# Shaping a nanobody against a DUF3791 protein

The target was a DUF3791 domain-containing protein from Oscillospiraceae, or possibly one domain of it.

Target sequence: MSRETTEFVIYIINEVANTRGLYPSKVYKVMESTGCISKYLIPFYDVLHSMSSQSVVEDVLEYVTSRGESL

Starting nanobody (VHH): EVQLQASGGGLVQAGGSLRLSCAASGSNWRMDSAAWYRQSPGKERELVAKSALRVTEYADSVKGRFTISNDAAKNTVDLQMNSLKPEDTAVYYCNADLYDPLGRAGDFPDVWGQGTQVTVSS

Predicted starting complex, target first:
């Protein structure tokens, strides 16, 4: 995984955490276990990093919710 | 064990259209993201289209002619191929992120299926 993609993933984890009032470690664990990082953020980095952070946070919440988790 | 099934290939004249479908075996798996790849003899497999949620990406060679879409009613991910060219002749494969709608996290097999042959005659 490239440095830019890693930085993006960390940035989004923290944005979700700030938006939902959660610890980043909790957010990371849910995003990792549902595949949100490996199957969404990383493969679609080229499009996602140009979107607003709010839009990407909404996508993350939808991704994890459809897989039975909540944040 | 879950498998993906790509279907809808065939022989078509240049300028024609085909619609490919990718479905998971078994009734419990859901699919909301997928990718289509193709491979011609003697060439490496190449990405054609991929989607997840609201995001889609296409190879430059198919942009404007192919459309990937999710059909929730059929539980398939489809590839609509229009304005087909002889260069599009290949075996088309799908790959998808499968999940259990009952909410069991962490069970996301990286699954490939048998391909479907598309042949475009000039």
């Amino acid at each position: 995984m490239s440095r830019e993609t890693t930085e993006f993933v960390i940035y989004i984890i923290n944005e979700v955490a700030n938006t939902r009032g959660l610890y980043p470690s909790k957010v990371y664990k849910v995003m990792e276990s549902t595949g949100c990082i490996s199957k969404y953020l990383i493969p679609f980095y080229d499009v996602l990093h140009s979107m607003s952070s709010q839009s990407v946070v909404e996508d993350v919440l939808e991704y994890v919710t459809s897989r039975g988790e909540s944040l | 064990e879950v498998q993906l099934q790509a279907s809808g290939g065939g022989l078509v004249q240049a300028g024609g259209s085909l619609r490919l479908s990718c479905a998971a075996s078994g009734s419990n798996w859901r699919m909301d993201s997928a990718a289509w790849y193709r491979q011609s003899p003697g060439k490496e497999r190449e990405l054609v289209a991929k989607s997840a949620l609201r995001v889609t990406e296409y190879a430059d060679s198919v942009k404007g002619r192919f459309t990937i879409s999710n059909d929730a009613a059929k539980n398939t991910v489809d590839l609509q191929m229009n304005s087909l060219k002889p260069e599009d002749t290949a075996v088309y494969y799908c790959n998808a992120d499968l999940y259990d709608p009952l909410g069991r996290a962490g069970d996301f097999p990286d699954v490939w299926g048998q391909g479907t042959q598309v042949t475009v005659s000039s």

The site was mostly helical. It combined an aromatic and aliphatic patch (Tyr40, Phe44, Val47, Tyr63) with acidic residues (Glu58, Asp59, Glu62) and basic ones (Lys39, Arg67). Numbering runs sequentially along each chain, without an antibody scheme.

All structures and binding outcomes here were computed, with no laboratory measurement behind them. Each candidate added one mutation to the working design, the best so far, and was compared with it.

## CDR2 and the hydrophobic patch

The first candidate changed nanobody Glu57 to Met. The glutamate had rested against the target's Val47. The mutation was predicted to strengthen binding and entered the working design. Methionine kept Val47 and also reached Phe44, so a flexible, nonpolar chain probably suited this greasy surface better than a carboxylate.

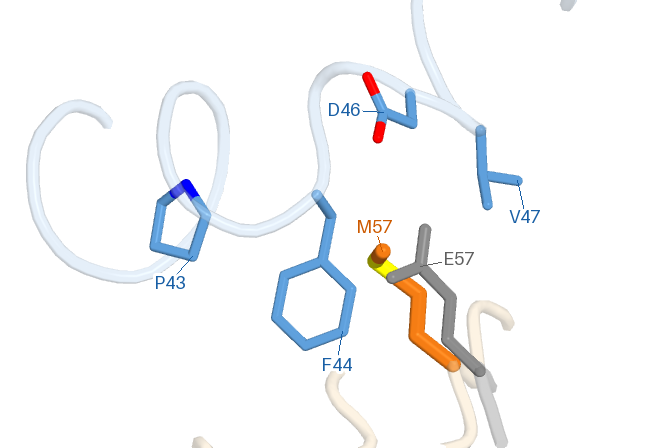
Glu57 to Met beside Pro43, Phe44, Asp46 and Val47, with the old side chain gray, the new one orange and target residues blue. Dashes in these pictures mark polar contacts in a single prediction; a bond that most other predictions lack is treated as absent in the text.

Next came Leu53 to Val, where the leucine lay against the target's Tyr40, Asp59, Glu62 and Tyr63. This candidate was inferior by the score. Valine held the other neighbors but lost Glu62, suggesting that it was too short to fill the space.

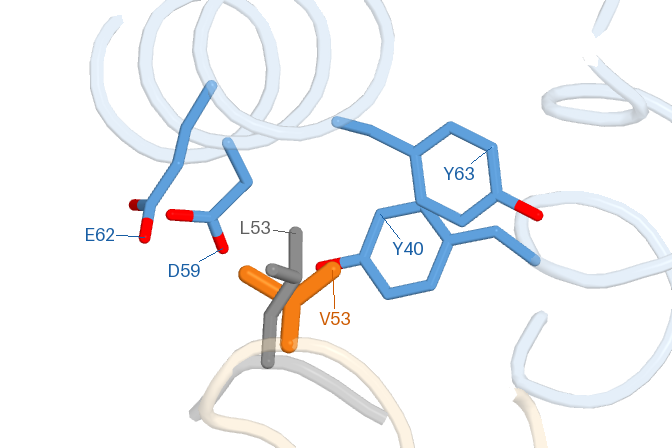
Leu53 to Val with target Tyr40, Asp59, Glu62 and Tyr63.

Leu53 to Phe put a larger residue among those same neighbors. It was predicted to weaken binding, and leucine stayed. The ring touched Tyr40, Glu62 and Tyr63 but gave up Asp59. Shape apparently mattered here as well as hydrophobicity.

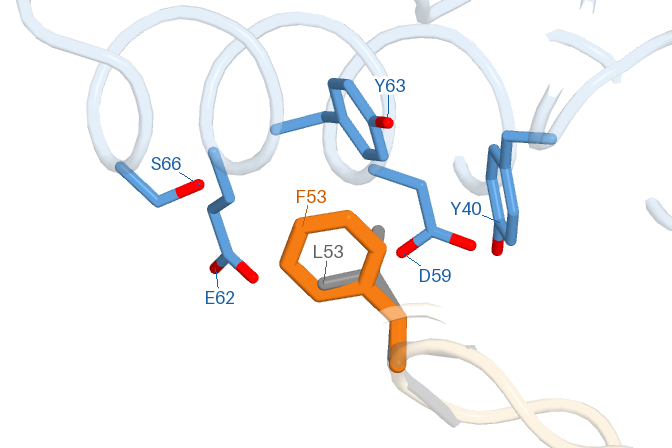
Leu53 to Phe with target Tyr40, Asp59, Glu62, Tyr63 and Ser66.

## CDR1 and CDR3 around Lys39 and Arg67

Ser33 to Phe altered a nanobody CDR1 residue that had no consistent contact with the target. The prediction was diminished binding. Phenylalanine did meet the target's Lys39, Tyr40 and Tyr63, but Leu53 lost Glu62 and Asp97 stopped resting against Lys39. The ring probably made its own contacts by crowding out established ones.

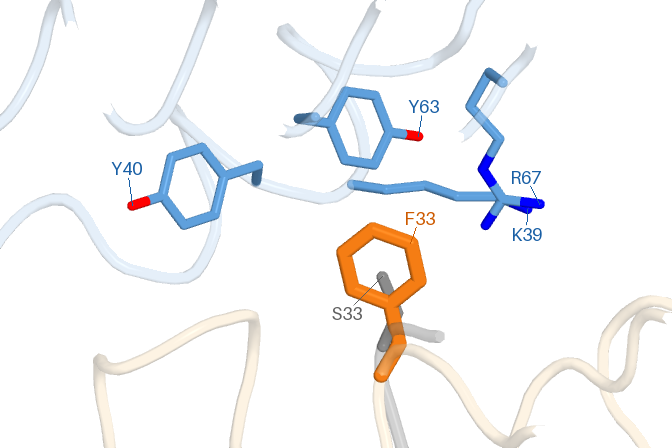
Ser33 to Phe with target Lys39, Tyr40, Tyr63 and Arg67.

In CDR3, Asp107 to Glu lengthened a side chain that formed a salt bridge with the target's Arg67. Predicted binding was essentially unchanged, so the aspartate was retained. Glutamate made no lasting target contact, which suggested that this bridge contributed little.

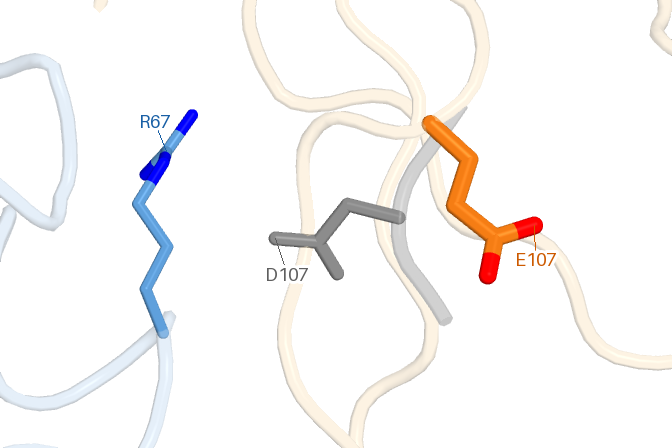
Asp107 to Glu with target Arg67.

Asp97 to Glu made the same extension where the aspartate touched the target's Lys39 and paired with its charge. The candidate scored about level and was not adopted. Glutamate instead bridged to Arg67 and hydrogen-bonded to Tyr63, while the nanobody's Phe108 gained contact with Arg67. One set of interactions seemed to have been traded for another of similar value.

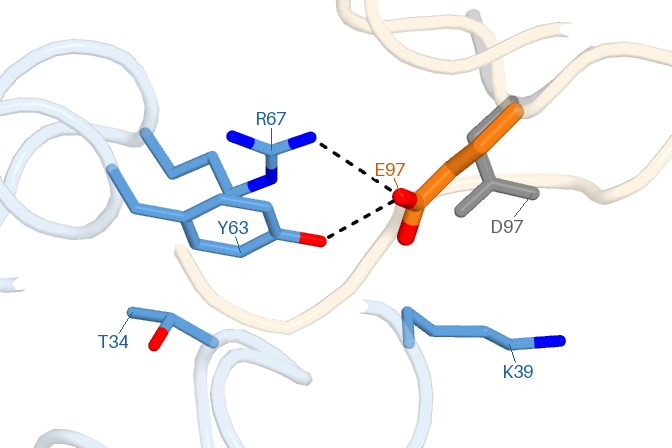
Asp97 to Glu with target Thr34, Lys39, Tyr63 and Arg67.

## The central contacts and the rim

Leu53 to Thr placed a small polar residue where leucine met the target's Tyr40, Asp59, Glu62 and Tyr63. It was predicted to weaken binding greatly. The complex could no longer be modelled reliably, so its contacts could not be read. Threonine shares valine's short, branched shape, and its hydroxyl plausibly added a burial penalty beside the tyrosine rings.

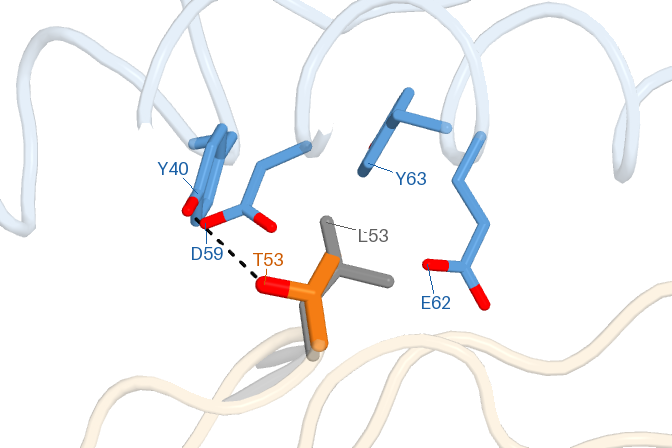
Leu53 to Thr with target Tyr40, Asp59, Glu62 and Tyr63.

Asn28 to Ile changed a CDR1 residue with no regular target partner. This candidate was superior by the score and became the working design. Isoleucine had no such partner either, although Phe108 now lay against the target's Arg67. An indirect effect on loop shape was possible, but the contacts did not establish the cause.

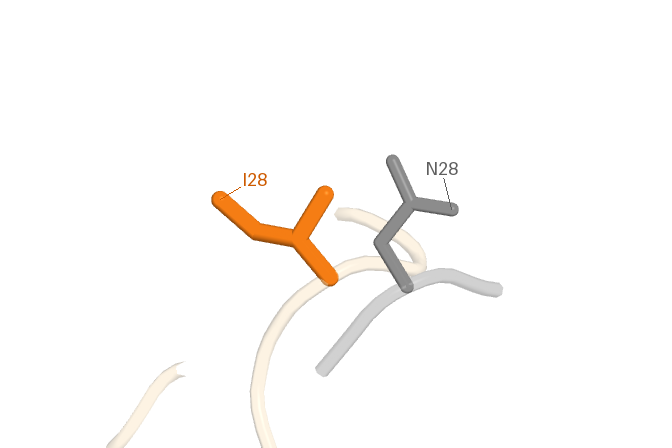
Asn28 to Ile, with no target residue close enough to be drawn.

Gly103 to Ala added a methyl group to a CDR3 position that also lacked a stable target contact. Binding was predicted to weaken, and the mutation was dropped. Alanine only grazed the target's Gly68, which explained little. The loop may have needed backbone angles that glycine adopts more easily.

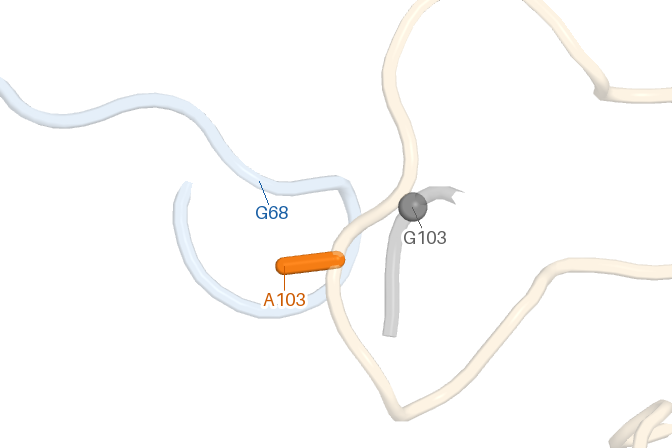
Gly103 to Ala with target Gly68.

Asp32 to Asn removed the charge from a CDR1 residue that made a salt bridge with the target's Arg67. The result was inferior by the score. Asparagine merely brushed Tyr63, Ser66 and Arg67, while the nanobody's Tyr99 lost Arg67 and Phe108 lost Thr34. It seemed to occupy as much room as aspartate without the compensating charge pair.

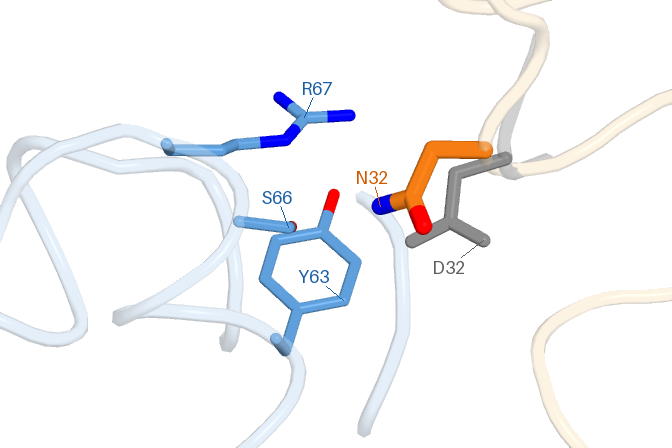
Asp32 to Asn with target Tyr63, Ser66 and Arg67.

In CDR2, Lys50 to Arg replaced a residue that hydrogen-bonded to the backbone of the target's Pro43 and leaned on Phe44. This was predicted to diminish binding sharply, so lysine remained. Arginine made the same contacts, leaving the drop unexplained. Its broader guanidinium group may have fitted poorly in a space suited to lysine.

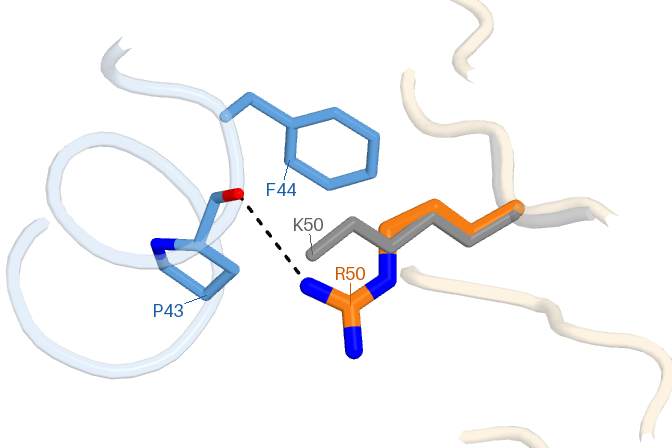
Lys50 to Arg with target Pro43 and Phe44.

Phe108 to Arg removed a CDR3 ring that sat against the target's Thr34 and Arg67, at a position whose backbone hydrogen-bonded to Lys39. The candidate was predicted to weaken binding. Arginine found no lasting partner, and the nanobody's Arg54 lost its salt bridge with the target's Glu58. Lost packing and a positive charge near Lys39 and Arg67 were both plausible causes.

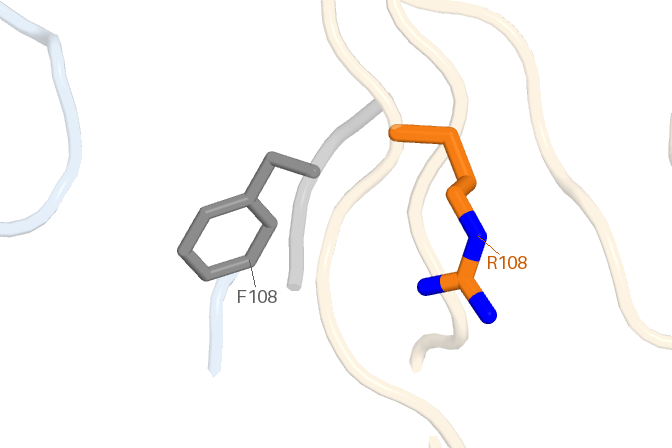
Phe108 to Arg, with the old binder laid onto the new pose and no target residue close enough to be drawn.

## Along the helix bearing Tyr63 and Arg67

Asp32 to Tyr exchanged the nanobody's salt bridge partner for Arg67 for a bulky aromatic residue. It proved far inferior by the score. Tyrosine lay against the target's Tyr63 and Ser66 and hydrogen-bonded to the Tyr63 backbone. As with asparagine, however, Tyr99 lost Arg67 and Phe108 lost Thr34. The extra bulk probably disturbed how CDR3 sat on the target.

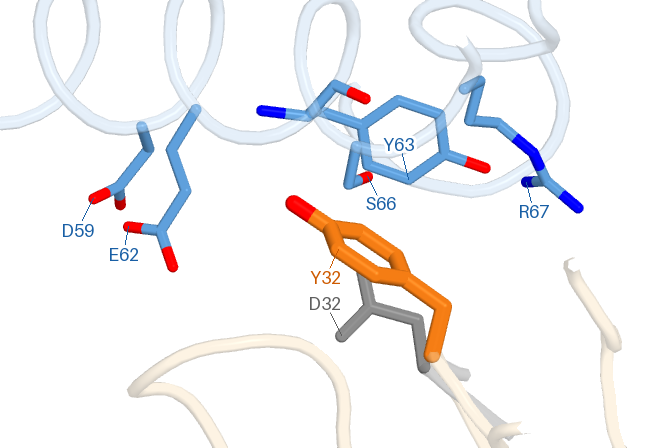
Asp32 to Tyr with target Asp59, Glu62, Tyr63, Ser66 and Arg67.

Tyr99 to Thr shortened a CDR3 side chain that covered the target's Ser66 and Arg67. Weaker binding was predicted, and tyrosine was kept. Threonine held Arg67 but lost Ser66, and the nanobody's Asp32 settled against Arg67. That adjustment apparently could not replace the ring's broad surface.

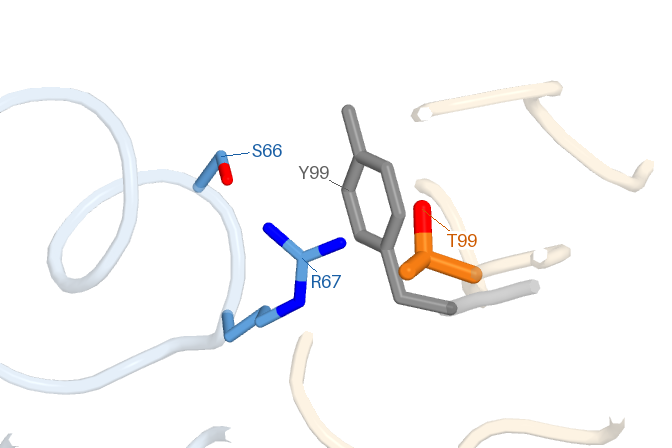
Tyr99 to Thr with target Ser66 and Arg67.

Leu53 to Pro put a cyclic residue into the CDR2 position nestled among the target's Tyr40, Asp59, Glu62 and Tyr63. It was predicted to diminish binding severely. No dependable arrangement of the complex emerged. Proline lacks leucine's reach and restricts the backbone, so it may have spoiled both the packing and the loop's shape.

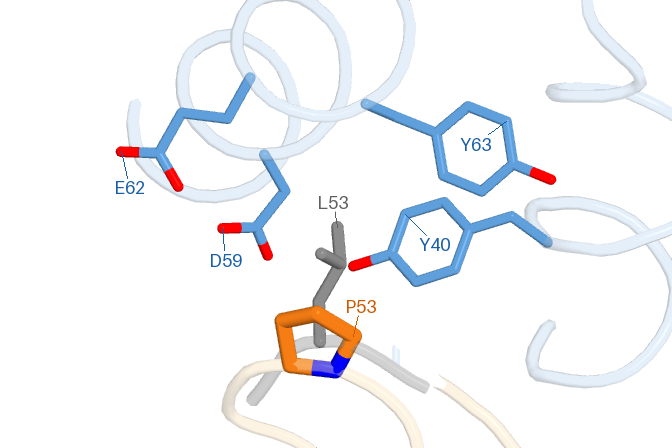
Leu53 to Pro with target Tyr40, Asp59, Glu62 and Tyr63.

Asp32 to Gly removed the side chain that paired with the target's Arg67 altogether. The mutation was predicted to boost binding and joined the working design. Glycine only skimmed Arg67, but its neighbors reorganized. The nanobody's Asp97 switched its salt bridge from Lys39 to Arg67, Asp110 paired with Lys39, and Ser33 hydrogen-bonded to the Lys39 backbone.

Extra room or flexibility probably allowed this arrangement. That reading also fitted asparagine and tyrosine, which removed the charge without freeing any space.

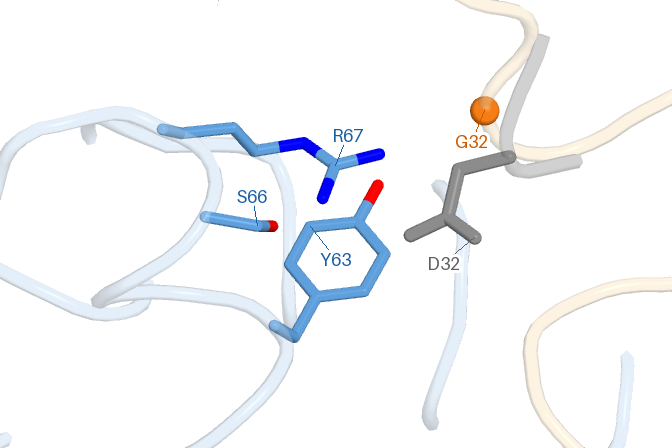
Asp32 to Gly with target Tyr63, Ser66 and Arg67.

## The resulting interface

The best design combined Glu57 to Met, Asn28 to Ile and Asp32 to Gly. It was far superior to the start by the score, and its interface was modelled with confidence.

Final sequence: EVQLQASGGGLVQAGGSLRLSCAASGSIWRMGSAAWYRQSPGKERELVAKSALRVTMYADSVKGRFTISNDAAKNTVDLQMNSLKPEDTAVYYCNADLYDPLGRAGDFPDVWGQGTQVTVSS

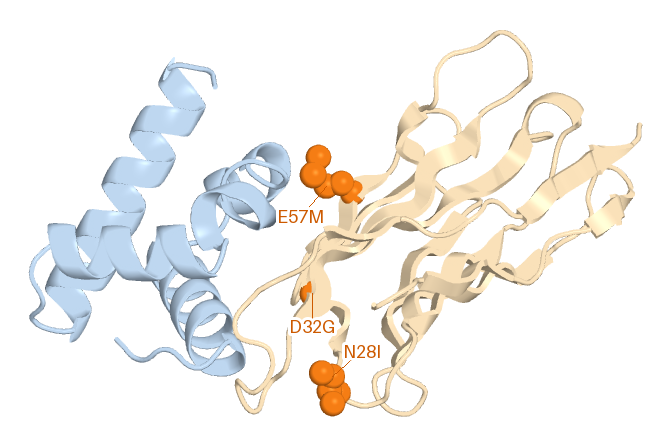
The whole final complex, with the target pale blue, the nanobody pale orange and side chains that differ from the start as orange spheres.

The predictions favored a closely fitted CDR2 over the target's hydrophobic patch. Leucine was preferred at nanobody position 53, lysine at 50, and nonpolar methionine over glutamate at 57. Ala52 and Val55 also covered Tyr40 and Phe44, while Arg54 bridged to Glu58 and Asp59, although none of these nanobody residues was varied.

On the target's basic side, the preferred design had aromatic residues at nanobody positions 99 and 108, with Asp97 and Asp110 pairing with Arg67 and Lys39. Glutamate was tolerated at 97 and 107 when tested. The models favored glycine at 32 and 103, a small serine at 33 and, for unclear reasons, isoleucine at 28.

The changes to avoid, by these predictions, were shorter, polar, cyclic or aromatic replacements at 53, arginine at 50 or 108, trimming the ring at 99, and asparagine or tyrosine at 32. Large rings at 32 and 33 gained contacts yet lowered predicted binding, so a new contact was best judged alongside what its neighbors lost.